Fitting a nanobody to the surface of glutaredoxin

This site on glutaredoxin poses a problem of mixed chemistry. Arginines and aspartates lie among nonpolar side chains on its helices, next to a stretch of strand, so a binder must cover greasy surface while accommodating charges of both signs. All structures and binding outcomes described here come from computation, not measurement.

Target sequence: MPAIDIYTQPGCPYCIRAVRLLTQKGVPFNEINAPHGTPERAESTSRSGGRTTVPQIFIDNTPIGGCDDLMALERAGRLDTLLGKD

Starting nanobody: EVQLVESGGGLVQPGGSLRLSCTTSTSLSSLSYLGWYRQAPGKQRELVASILRSGVTLYADSMKGRFTISRDNARNTVFLEMNNLTTEDTAVYYCNAIEPLSILDDVAYWGQGTQVTVSS

The two are predicted to dock like this:
């Protein structure tokens, strides 16, 4: 089972959509609340190589990107493999 | 609206190498996904390699170690380096891109394909 981290903040539509997709996949993931100005936002920025926005998704510590990057993986049929479902 | 143009295909002997290029009409940073696929005669199109906007690379299991995907953002170009080619690598190779348009919508683009033929 891969380790999945997603950094989010309250009221973020992209975060809600990304969390919904991960939830629909039925895989365990760690949602990290990372509002502006928190240590968690700084961690997200560091781990992603400088991306300051949320969501930020990591699978086995590999930076996947944000919501649109996650959706592109789903569109391409690659997400299930990365999540260990195949 | 996004155009993808493949080049670099051709005839090569078994054990040889080729480098394919795919030039896009837009900045690579506007594309969430770039991929190389191939289709041999009578077979389904299959994934070869992908690169995400984040720089993460993904490979079909059978391609690991022989093929390398990379990109040059300044030239809007994605590359596929293919090494130790065999006749089973003979196919038309296609570039694919996914452009996000909004939170709910994206568009996929495909190039015209470039032929790779591995034959002695």
């Amino acid at each position: 089972m891969p380790a999945i981290d997603i950094y989010t903040q309250p009221g973020c539509p992209y975060c809600i959509r990304a969390v919904r997709l991960l939830t629909q996949k039925g895989v365990p993931f760690n949602e990290i609340n990372a509002p502006h100005g928190t240590p968690e936002r700084a961690e997200s920025t560091s781990r992603s190589g400088g991306r300051t926005t949320v969501p930020q998704i990591f699978i086995d510590n590999t930076p996947i990107g944000g919501c649109d990057d996650l959706m592109a993986l789903e569109r391409a049929g690659r997400l299930d493999t990365l999540l260990g479902k195949d | 609206e996004v155009q993808l143009v493949e080049s670099g295909g051709g005839l090569v002997q078994p054990g040889g190498s080729l480098r394919l290029s795919c030039t896009t009409s837009t900045s690579l940073s506007s594309l969430s996904y770039l991929g190389w696929y191939r289709q041999a005669p009578g077979k389904q199109r299959e994934l070869v390699a992908s690169i995400l906007r984040s720089g993460v690379t993904l490979y079909a299991d059978s391609m690991k170690g022989r093929f390398t995907i990379s990109r040059d953002n300044a030239r809007n170009t994605v590359f596929l380096e293919m090494n130790n080619l065999t006749t089973e690598d003979t196919a038309v190779y296609y570039c694919n891109a996914i452009e996000p348009l909004s939170i709910l919508d994206d568009v996929a683009y495909w190039g015209q394909g470039t032929q790779v033929t591995v034959s002695s």

Residues are numbered sequentially along each chain, not by an antibody scheme. Each mutant is compared with the parent sequence, the best design at that point, and all mutations are in the binder.

1. Aspartate 106 to lysine changes a CDR3 residue that lies against target Arg75, forming a salt bridge and a backbone hydrogen bond with it. The mutant is predicted to bind more weakly and is set aside. It cannot be placed reliably on the target, but repulsion between lysine and arginine is a plausible cause.

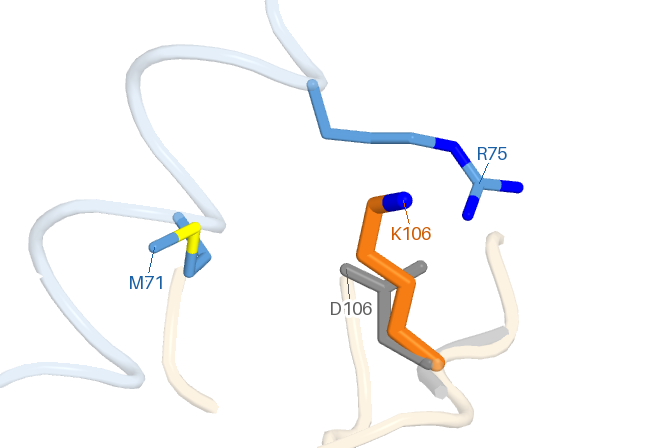
Aspartate 106 to lysine, overlaid on the parent pose near Met71 and Arg75, with the old side chain gray, the new one orange and target residues blue. Throughout, dashed lines are the polar contacts of just the one model drawn; some don't hold up in repeat predictions, and the text doesn't count them.

2. Leucine 104 to tyrosine replaces a CDR3 side chain that only grazes target Arg17. This mutant ranks higher and becomes the parent sequence. Tyr104 rests against Arg17, probably because a flat ring offers arginine a broader surface. Elsewhere, binder Tyr33 gains contact with target Leu73 and Arg78, and binder Ile98 with target Ala76.

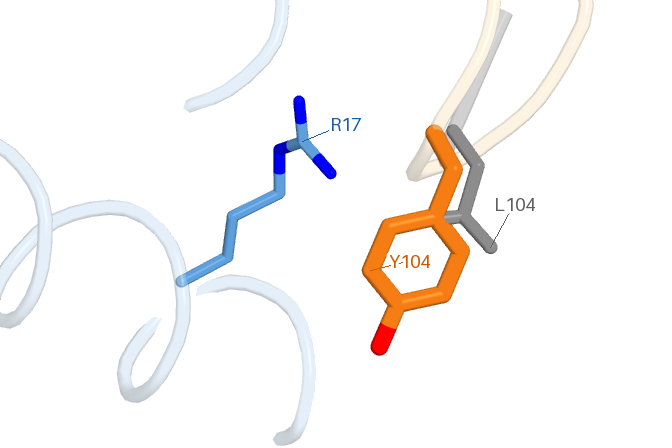
Leucine 104 to tyrosine, beside target Arg17.

3. Serine 54 to valine alters a CDR2 residue that hydrogen-bonds to the backbone of target Pro63. By the model, the mutant is far less likely to bind, and it is dropped. No dependable complex emerges. Valine has no hydroxyl, and this parent may rely on the serine as its polar anchor to the strand.

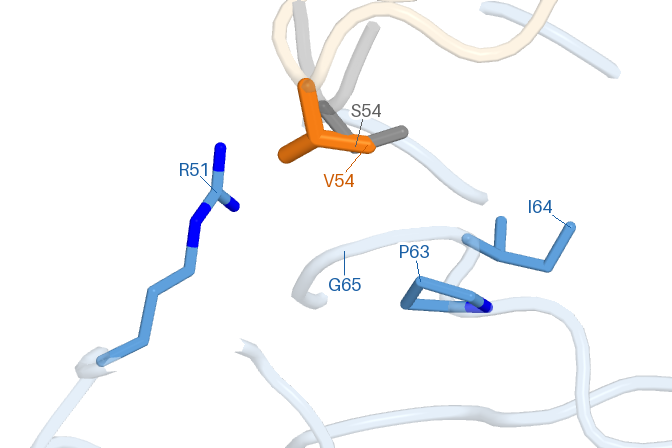
Serine 54 to valine, overlaid on the parent pose near target Arg51, Pro63, Ile64 and Gly65.

4. Alanine 108 to serine adds a hydroxyl in CDR3, just within reach of target Arg75. The mutant ranks about level with the parent sequence, which stays. Ser108 remains peripheral, and binder Tyr33 loses its contacts with target Leu73 and Arg78 at no evident cost.

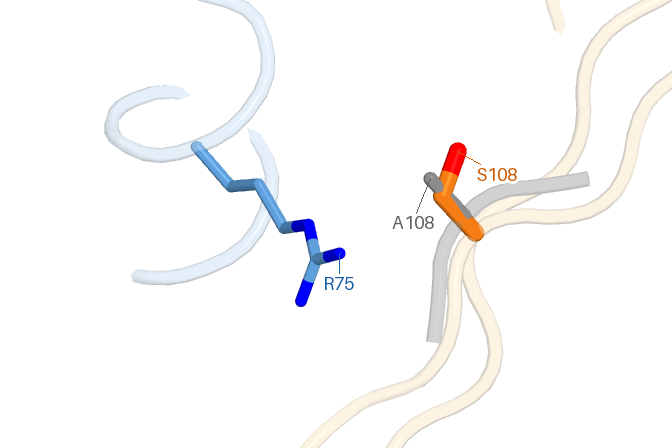
Alanine 108 to serine, beside target Arg75.

5. Valine 56 to threonine and leucine 58 to tyrosine come together in CDR2, where the old residues touch target Thr62 and Leu82, respectively. The pair underperforms badly in silico and is discarded. Its binding geometry is uncertain. Tyrosine could crowd the surface around Leu82, but this mutant alone cannot separate the two mutations.

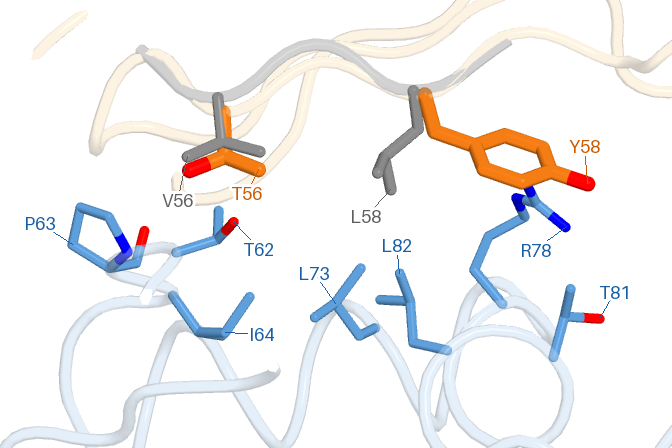
Valine 56 to threonine and leucine 58 to tyrosine, overlaid on the parent pose near target residues including Thr62, Pro63 and Leu82.

6. Valine 56 to threonine now comes alone, at the position touching target Thr62. The mutant is predicted to bind far more tightly and is carried forward. Thr56 keeps that contact and adds a hydrogen bond to the backbone of target Pro63, the likely source of the gain. Binder Ser32 and Ser54 also settle against target Asp69 and Pro63, respectively. This points to Tyr58 as the liability in the previous mutant.

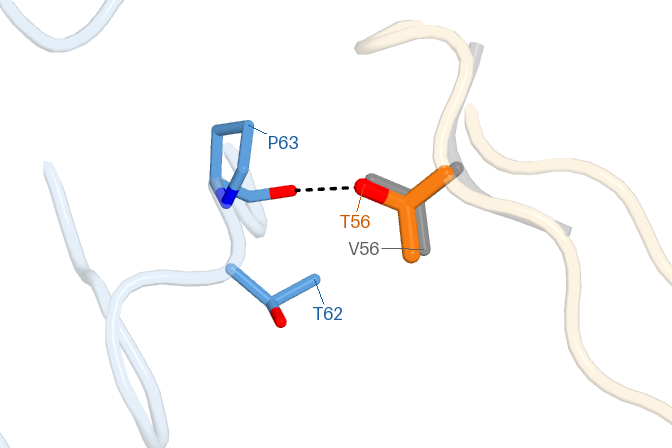
Valine 56 to threonine, with target Thr62 and Pro63.

7. Proline 100 to threonine removes a CDR3 ring that sits against target Asp68. A much weaker binder is expected, so proline stays. The model finds no convincing arrangement for the complex. Proline restricts the backbone, and the loop may need that stiffness.

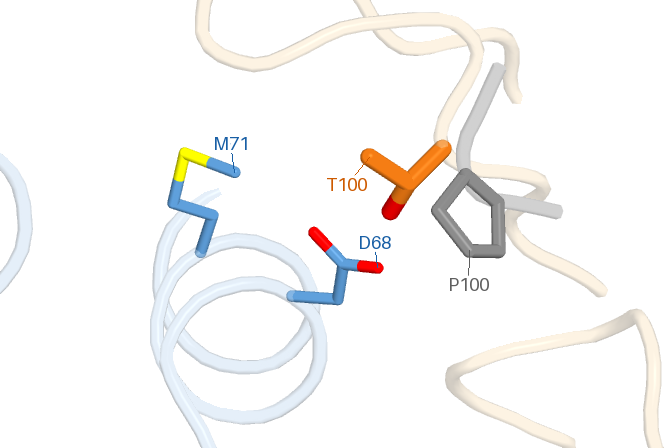
Proline 100 to threonine, with target Asp68 and Met71.

8. Proline 100 to tryptophan puts a large aromatic group at the same contact with target Asp68. The mutant ranks far lower and is not kept. Its placement is again unreliable. That both a small polar residue and a bulky aromatic one fare poorly suggests that proline's particular geometry matters.

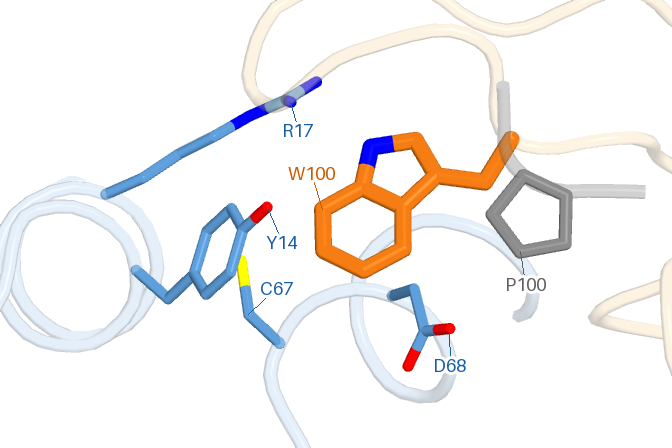
Proline 100 to tryptophan, with target Tyr14, Arg17, Cys67 and Asp68.

9. Serine 54 to alanine is paired with isoleucine 98 to glutamate. The serine touches and hydrogen-bonds to target Pro63, while the CDR3 isoleucine covers target Ala72, Arg75 and Ala76. Predicted binding is much weaker, and neither mutation is retained. No trustworthy structure results. Burying a carboxylate against alanines could be costly, though the lost hydroxyl may also contribute.

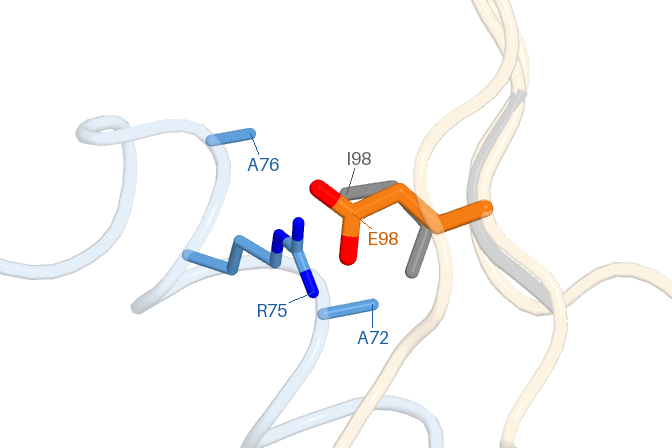
Isoleucine 98 to glutamate, overlaid on the parent pose near target Ala72, Arg75 and Ala76.

10. Serine 54 to valine returns, together with serine 102 to aspartate in CDR3. Ser54 hydrogen-bonds to target Pro63, whereas Ser102 only brushes target Tyr14 and Asp68. The mutant outperforms in silico, and both mutations join the parent sequence. Val54 nestles against target Arg51, Pro63 and Ile64, while Asp102 stays marginal. Perhaps Thr56, absent from mutant 3, now anchors the strand and frees position 54 for nonpolar contact, but neither mutation can be credited alone.

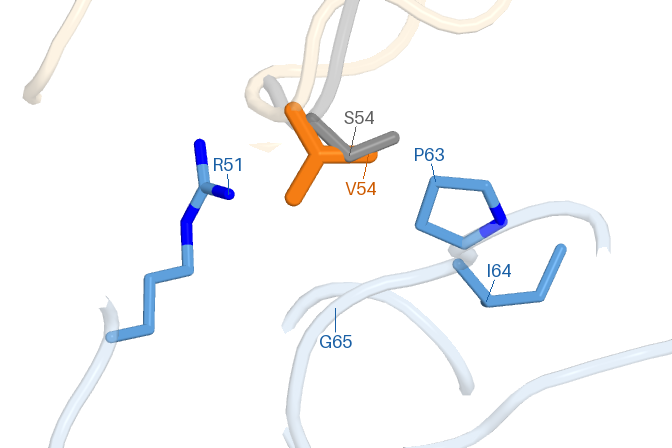
Serine 54 to valine, with target Arg51, Pro63, Ile64 and Gly65.

11. Aspartate 106 to glutamine neutralizes the residue that holds target Arg75 through a salt bridge and a backbone hydrogen bond. Predicted binding is essentially unchanged, and aspartate stays. Gln106 trades those bonds for contact with target Met71 and Arg75. The salt bridge thus seems replaceable, and the earlier lysine probably suffers from its positive charge.

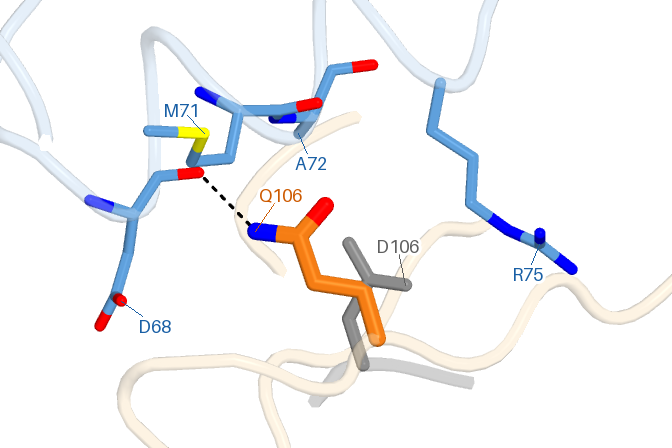
Aspartate 106 to glutamine, with target Asp68, Met71, Ala72 and Arg75.

12. Isoleucine 103 to glutamate changes a CDR3 residue that lies on target Pro13 and Tyr14 and makes a backbone hydrogen bond to target Arg17. The model rates this mutant far less likely to bind, and it is rejected. Glu103 keeps the hydrogen bond and the Tyr14 contact but loses Pro13. These rings probably favor a hydrocarbon partner over a charge that must shed water.

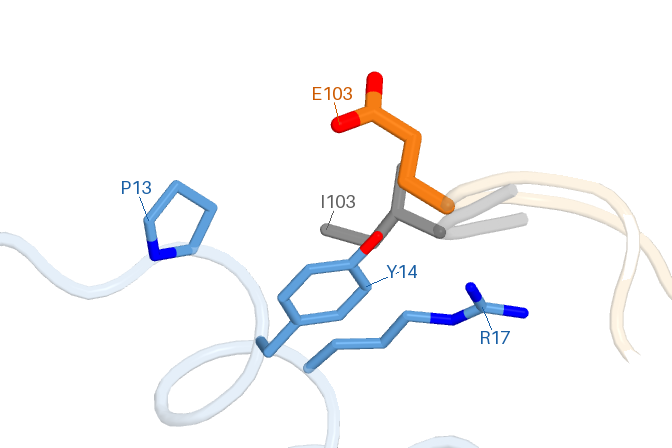
Isoleucine 103 to glutamate, with target Pro13, Tyr14 and Arg17.

13. Tyrosine 104 to phenylalanine takes the hydroxyl off the ring resting on target Arg17. The two designs rank about equally, and tyrosine is retained. Phe104 makes the same contact, which suggests that the ring accounts for the earlier gain over leucine.

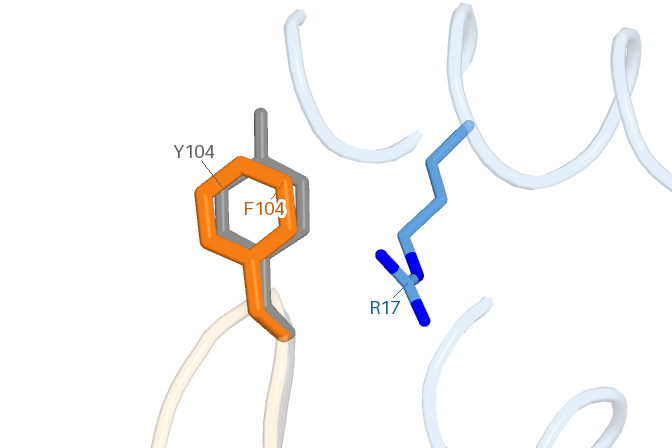
Tyrosine 104 to phenylalanine, beside target Arg17.

14. Threonine 56 to leucine replaces the residue that touches target Thr62 and hydrogen-bonds to target Pro63. The mutant is expected to be a weaker binder, so threonine remains. Leu56 still reaches Thr62, but the hydrogen bond is gone. Binder Tyr33, Leu52 and Val54 also lose target Leu73, Ile64 and Pro63, respectively, as though the neighboring interface loosens.

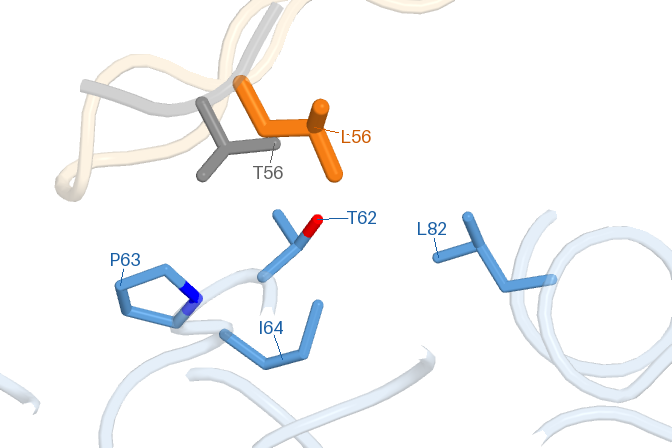
Threonine 56 to leucine, with target Thr62, Pro63, Ile64 and Leu82.

15. Arginine 53 to leucine changes the CDR2 residue that forms a salt bridge with target Asp69. This mutant underperforms in silico and is left behind. Leu53 makes only glancing contact with target Arg51 and Asp69, so apparently little compensates for the lost charge pair.

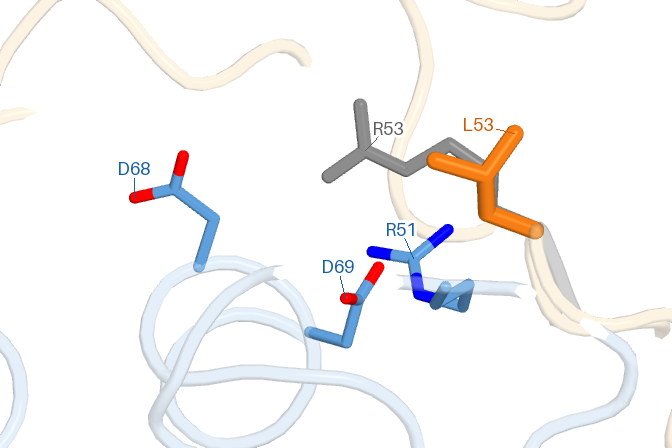
Arginine 53 to leucine, with target Arg51, Asp68 and Asp69.

16. Isoleucine 98 to methionine swaps one nonpolar side chain for another over target Ala72, Arg75 and Ala76. The mutant is predicted to bind far more weakly, and isoleucine stays. With no well-defined complex, contacts cannot explain the drop. A compact, branched side chain may fit this helix face better than a long, flexible one.

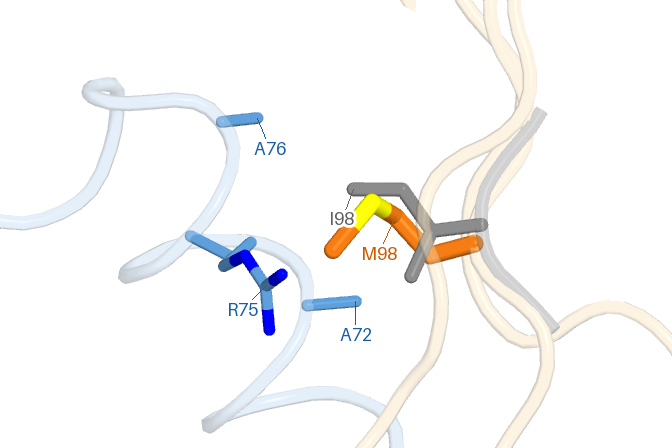
Isoleucine 98 to methionine, with target Ala72, Arg75 and Ala76.

17. Alanine 108 to glycine removes a methyl group from a residue that scarcely reaches target Arg75. The mutant performs about the same in silico, and the parent sequence stands. Gly108 is just as peripheral, consistent with a position that tolerates various small residues.

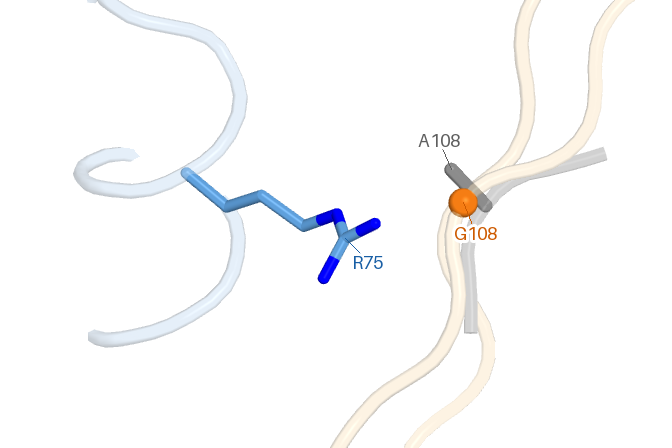
Alanine 108 to glycine, beside target Arg75.

The best design overall is mutant 10, which carries serine 54 to valine, valine 56 to threonine, serine 102 to aspartate and leucine 104 to tyrosine. It ranks far higher than the starting nanobody, and its interface is modelled with confidence.

Final nanobody: EVQLVESGGGLVQPGGSLRLSCTTSTSLSSLSYLGWYRQAPGKQRELVASILRVGTTLYADSMKGRFTISRDNARNTVFLEMNNLTTEDTAVYYCNAIEPLDIYDDVAYWGQGTQVTVSS

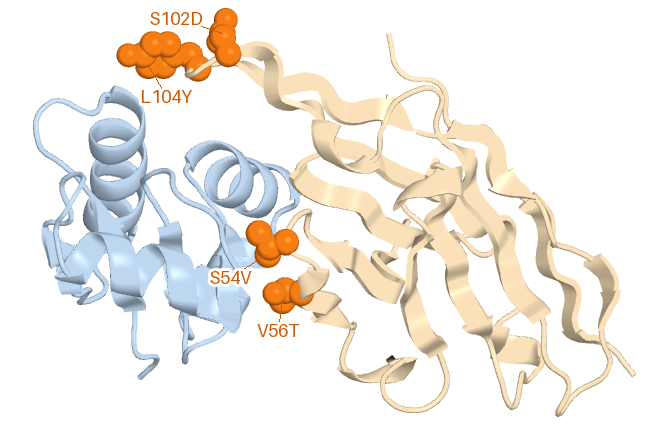
The final complex, with glutaredoxin pale blue, the nanobody pale orange and side chains that differ from the start as orange spheres.

Along the target's strand, the predictions favor a hydroxyl that reaches the Pro63 backbone, best supplied by binder Thr56. Valine at binder position 54 is favored with Thr56 and Asp102 present, but not in the parent lacking both. Nearby, binder Arg53 pairs with target Asp69, and binder Leu58 suits target Leu82. Binder Ser32, Tyr33, Leu47 and Leu52 add contacts, though their alternatives are untested.

On the helices, the predictions favor branched nonpolar residues in CDR3: Ile98 over target Ala72, Arg75 and Ala76, and Ile103 over target Pro13 and Tyr14. They also favor proline at binder position 100 and an aromatic ring at 104, against target Arg17. Binder position 106 accepts aspartate or glutamine, and 108 accepts alanine, serine or glycine. By the model, the changes to avoid in the binder are lysine at 106, glutamate at 103, methionine and possibly glutamate at 98, tyrosine at 58, leucine at 53 or 56, and loss of the proline at 100.